A nanobody against a Lapidilactobacillus DUF2829 protein

The surface this nanobody covers on the Lapidilactobacillus DUF2829 domain-containing protein is built mostly from strands, where isoleucines and a leucine lie beside a cluster of lysines. A helix contributes a tyrosine, and a loop adds a tryptophan.

Target: MLINDQQVISIQIIKIINAKKIKCLTENGHIINLHITSAEKKDPLFWWSLIKIYTAQLWIPIAKQTKTLLATDWLASPEPV

Starting nanobody: QVQLQESGGGLVQAGGSLRLSCAASGIIIRDNVLAWYRQTPGKQRERIAIINRQGRAFYVDSVKGRFTISRDDAKNTMYLQMNSLIPEDTAVYYCNLIPPFDSSDNDFWGRGTQVTVSS

All structures and mutation effects here come from computer prediction, not measurement. Numbering runs sequentially along each chain, and residues belong to the nanobody unless marked as the target's. Each mutant is built on, and compared with, the best design so far, called the parent sequence.

1. If I98->M, P99->E and D102->S are made, predicted binding is likely to be better. All three CDR3 positions loosen their hold on target K15, and the salt bridges from D102 and D105 to that lysine disappear. In exchange, F101 settles against target I51 and D105 against target K21, which may outweigh the losses. This mutant becomes the parent sequence.

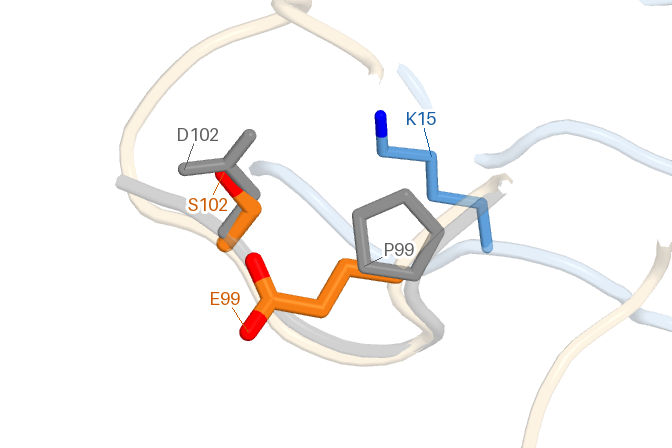
D102->S and P99->E near target K15, with old side chains gray, new ones orange and target residues blue. Throughout, dashed lines are the polar contacts of just the one model drawn; only those that persist from model to model count as bonds in the text.

2. Checked in silico, R53->L with S102->D looks like a large downgrade. In CDR2, R53 lies against target Y54 and hydrogen-bonds to it, while leucine, with no polar tip, keeps only the contact with target Q57. Position 102 stays peripheral, so losing arginine is the more visible suspect, though it is not tested alone.

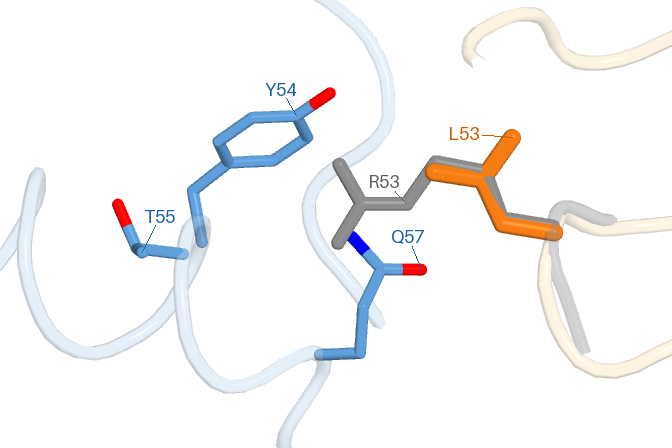
R53->L beside target Y54, T55 and Q57.

3. Think of R53->S, F58->P and F101->Y as a severe downgrade to predicted binding. In the parent sequence, R53 and F101 both meet target Y54, and F58 in CDR2 covers target L25, E27, G29 and W59. The mutant cannot be placed reliably on the target. Proline could plausibly both uncover that patch and distort the backbone.

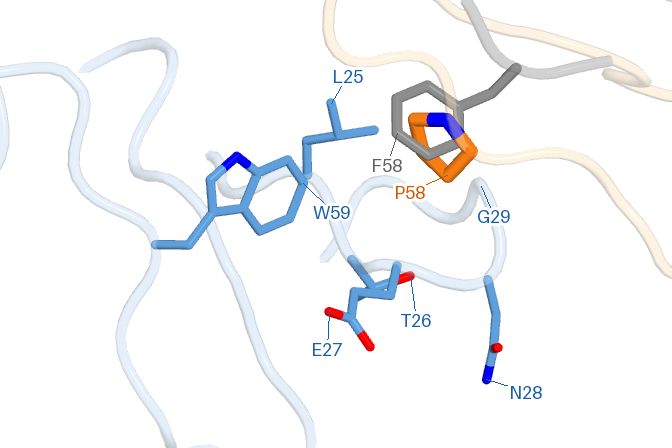
F58->P with target L25 through G29 and W59.

4. E99->S, S103->R and S104->N are expected to weaken binding. These CDR3 positions only graze target K15 or I17, before and after, so the cost may be indirect. Despite new packing by R56 and M98, R56 leaves target W59, and F101 and D105 lose their packing against target I51 and K21, respectively.

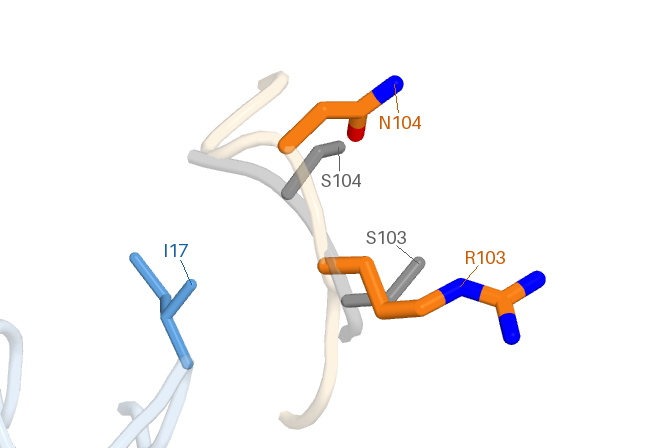
S104->N and S103->R near target I17.

5. The F58->I and F101->Y mutant seemingly has far lower predicted affinity than the parent sequence. No trustworthy binding geometry emerges, leaving the cause uncertain. Branched isoleucine may cover target L25 and W59 less well than a flat ring, and tyrosine brings a hydroxyl to the largely nonpolar patch of target I16, I51 and Y54.

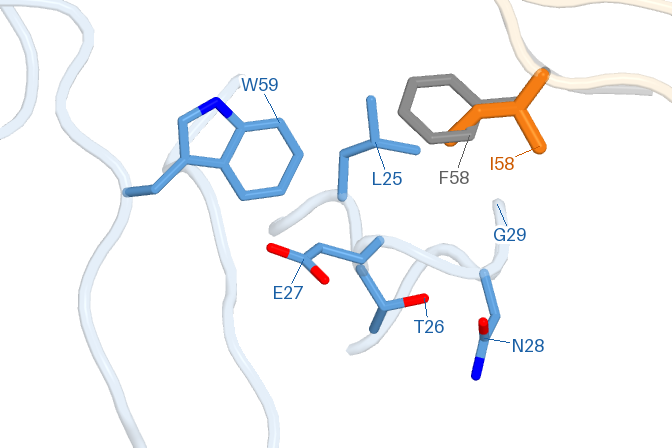
F58->I with target L25 through G29 and W59.

6. Computed affinity after R56->S, F101->L and D107->L stands far below that of the parent sequence. Serine lets go of target W59, L101 retains only target Y54, and uncharged L107 cannot keep the salt bridge to target K15. The backbone hydrogen bond between P100 and target I16 also goes. Extra packing by M98 apparently cannot offset such widespread losses.

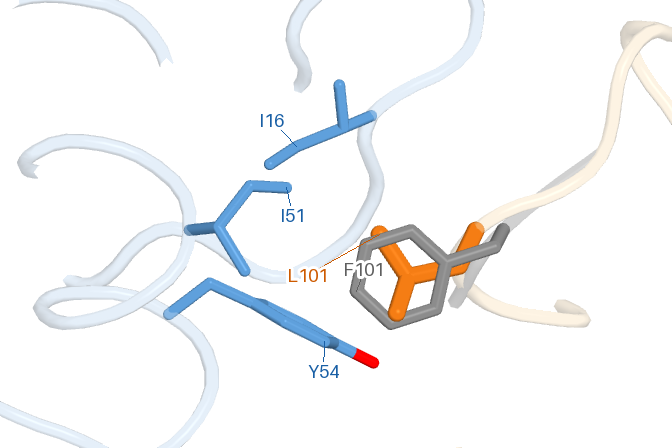
F101->L among target I16, I51 and Y54.

7. If V33->A and P100->Y are made, modelled binding is likely to be much poorer. In the parent sequence, V33 in CDR1 rests on target I14, while P100 meets target I16 and Y54. The mutant's placement is uncertain, but alanine may be too short for its contact and tyrosine too bulky for its place in the loop.

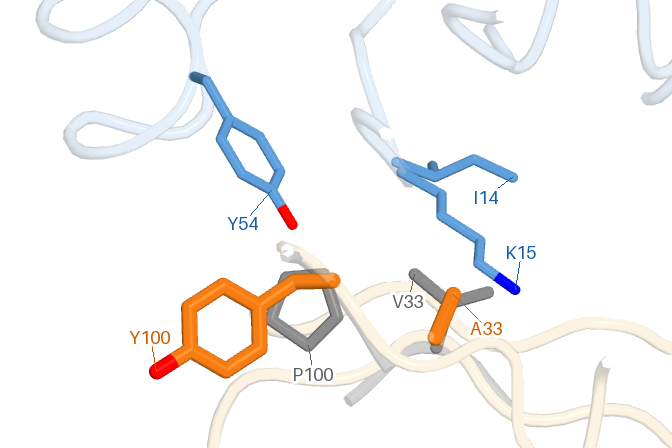
P100->Y and V33->A near target I14, K15 and Y54.

8. Checked in silico, the combination of Q54->N, F58->H and S102->I looks like a major downgrade. There is no dependable complex to inspect. Shortening Q54 could break its hydrogen bond to target Q12, and the more polar histidine may suit target L25 and W59 less well than phenylalanine.

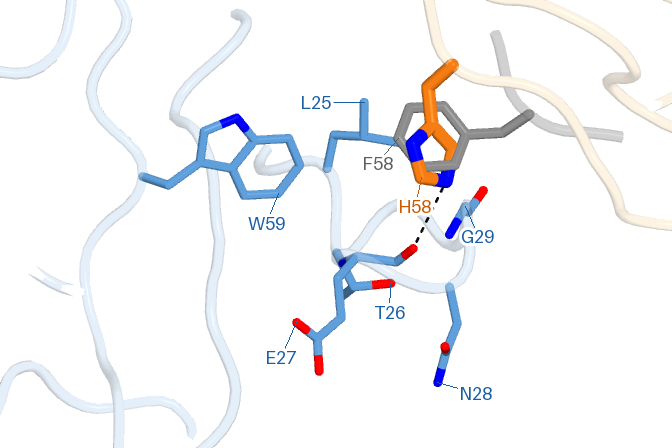
F58->H with target L25 through G29 and W59.

9. Think of F101->L with S104->V as a downgrade to predicted binding. Leucine still sits against target I16 and Y54 but no longer reaches target I51, and R56 slips off target W59. V104 merely brushes target I17. The larger ring at 101 probably fills this space better, although valine may share the blame.

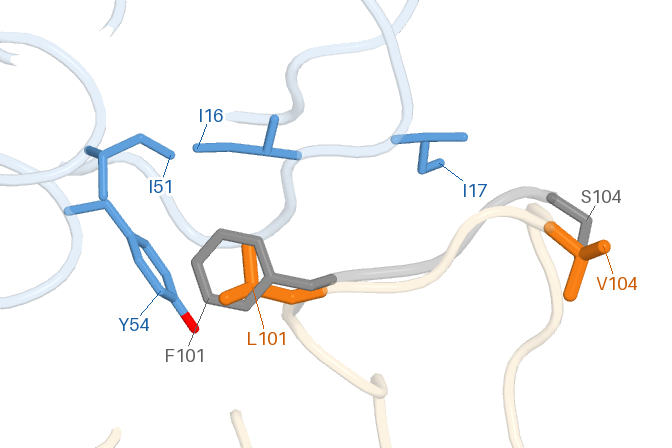
F101->L and S104->V with target I16, I17, I51 and Y54.

10. N52->D, S102->T and S104->A are expected to weaken binding sharply. Positions 102 and 104 stay marginal, but in CDR2 both residue 52 and Q54 lose their hydrogen bonds to target Q12. F101 also leaves target I51. Aspartate has asparagine's shape without its hydrogen-bond donor, which suggests that the neutral amide matters here.

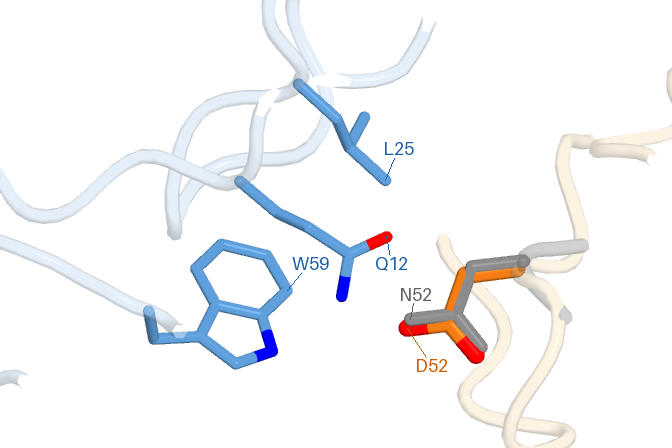
N52->D beside target Q12, L25 and W59.

11. With R56->G, F58->H and S102->Y, predicted affinity seems far lower than the parent sequence's. Both R56 and F58 lean on target W59 beforehand, so removing one side chain and shrinking the other may uncover the tryptophan. The mutant's pose is too uncertain to confirm this.

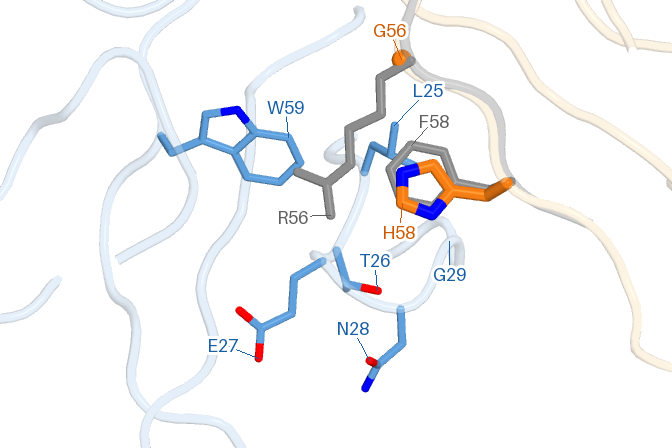
F58->H and R56->G with target L25 through G29 and W59.

12. Computed affinity after S102->N, S104->G and D107->H falls far below that of the parent sequence. The two serines only skim the target, whereas D107 pairs with target K15. Losing that negative charge is a plausible cause, and glycine may loosen CDR3, but no reliable arrangement is available to tell.

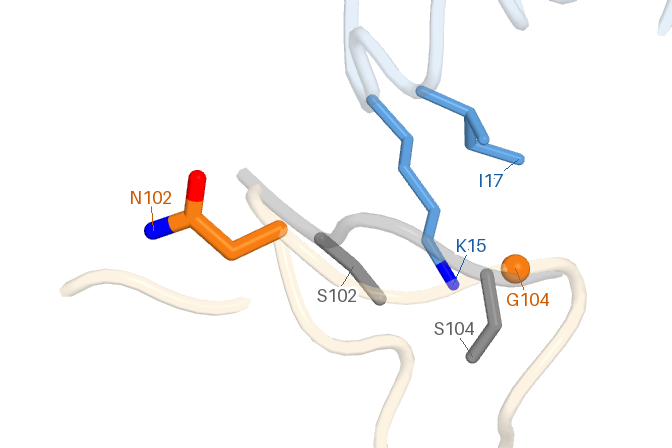
S102->N and S104->G near target K15 and I17.

13. If Q54->A, F101->L and D105->E are made, predicted binding is likely to be poorer. Alanine gives up the hydrogen bond to target Q12, and leucine again misses target I51. The longer E105 keeps the salt bridge to target K21 but not to target K23, while N106 loses its backbone hydrogen bond to target K15. Any of these could contribute.

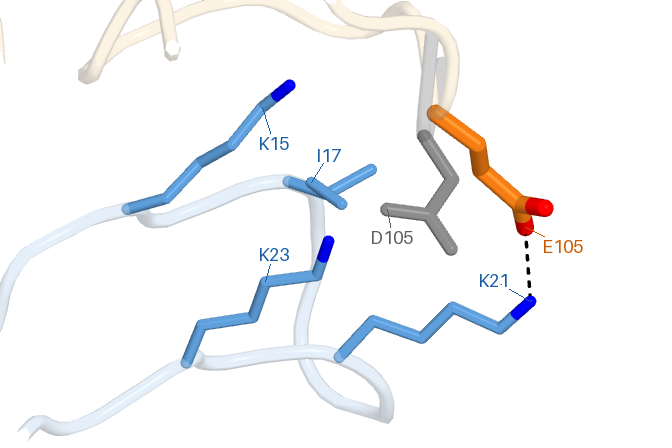
D105->E among target K15, I17, K21 and K23.

14. Checked in silico, I50->L with P100->V looks like an upgrade. L50 in CDR2 keeps target L25 but releases target I31. V100 moves onto target I14, giving up proline's contacts with target I16 and Y54. Framework R47 now hydrogen-bonds to the backbone of target G29, and R56 forms a salt bridge with target E79 while resting on target P80. R53 loses its hold on target Y54, so that contact appears dispensable in this arrangement. Both mutations are carried forward.

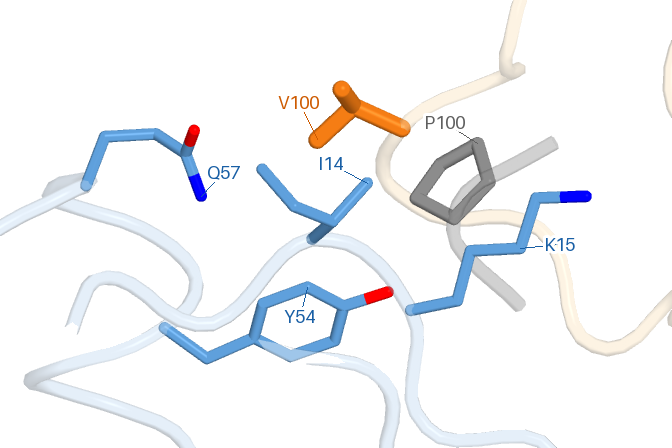
P100->V with target I14, K15, Y54 and Q57.

15. Think of I29->V, L50->S and S103->T as an upgrade to predicted binding. Position 29 in CDR1 has no lasting target contact, S50 only grazes target L25 and G29, and position 103 stays peripheral. M98 gains packing against target K15, but R53 leaves target Q57 and F101 loses a backbone hydrogen bond to target Y54. These contacts do not readily explain the gain. This mutant becomes the parent sequence.

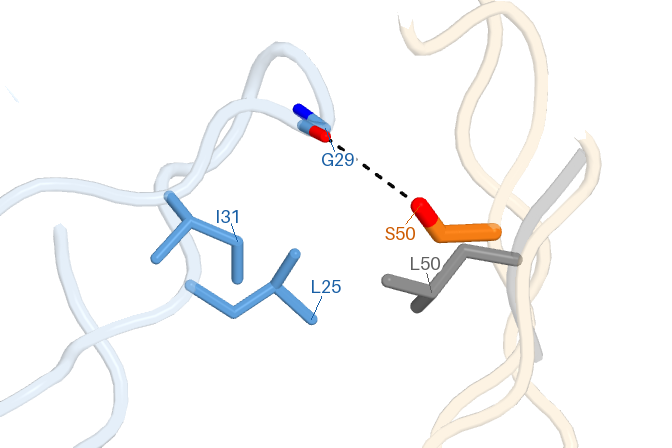
L50->S beside target L25, G29 and I31.

16. F101->R with S104->E is expected to weaken binding greatly. In the parent sequence, F101 nestles against target Y54, T55 and Q57 and pairs its backbone with that of target I14, while the S104 backbone bonds to target K15. The mutant finds no convincing placement. Flexible, charged arginine may be a poor substitute for the ring.

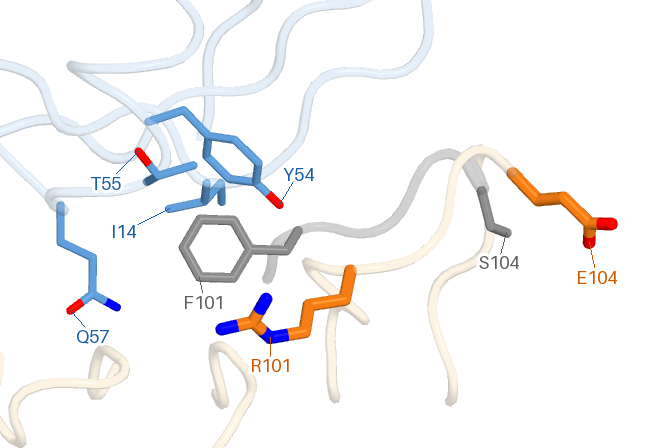
F101->R and S104->E with target I14, Y54, T55 and Q57.

The best design is mutant 15, carrying I29->V, I50->S, I98->M, P99->E, P100->V, D102->S and S103->T. It is predicted to bind far better than the starting nanobody, with a confidently modelled interface.

Final nanobody: QVQLQESGGGLVQAGGSLRLSCAASGIIVRDNVLAWYRQTPGKQRERIASINRQGRAFYVDSVKGRFTISRDDAKNTMYLQMNSLIPEDTAVYYCNLMEVFSTSDNDFWGRGTQVTVSS

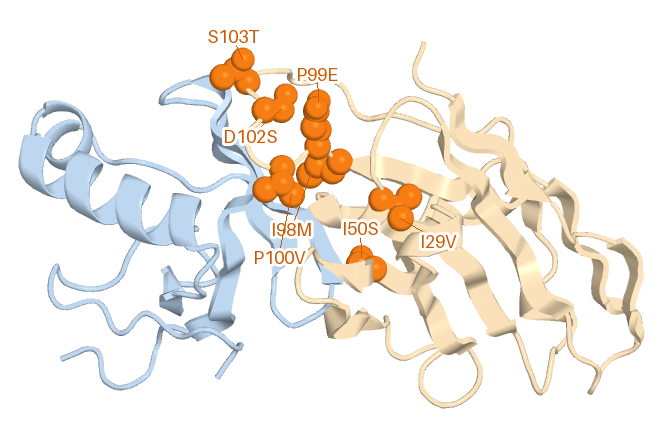
The final complex, with the target pale blue, the nanobody pale orange and side chains that differ from the start as orange spheres.

What does this target want? Since mutations always come in groups, individual preferences remain inferences. The predictions favor phenylalanine at 58, over target L25 and W59, and at 101, against target Y54, with nonpolar V33 and M98 covering target I14. They favor neutral amides at 52 and 54 for target Q12, aspartate at 105 for target K21 and K23, and aspartate at 107 for target K15. Arginines at 47 and 56 reach the target's G29 backbone and E79, respectively.

The predictions leave room for change elsewhere, including serine at 50 and valine at 100. They argue against replacing either phenylalanine, putting an acid at 52 or removing the charge at 107, as every mutant with one of those changes fares worse.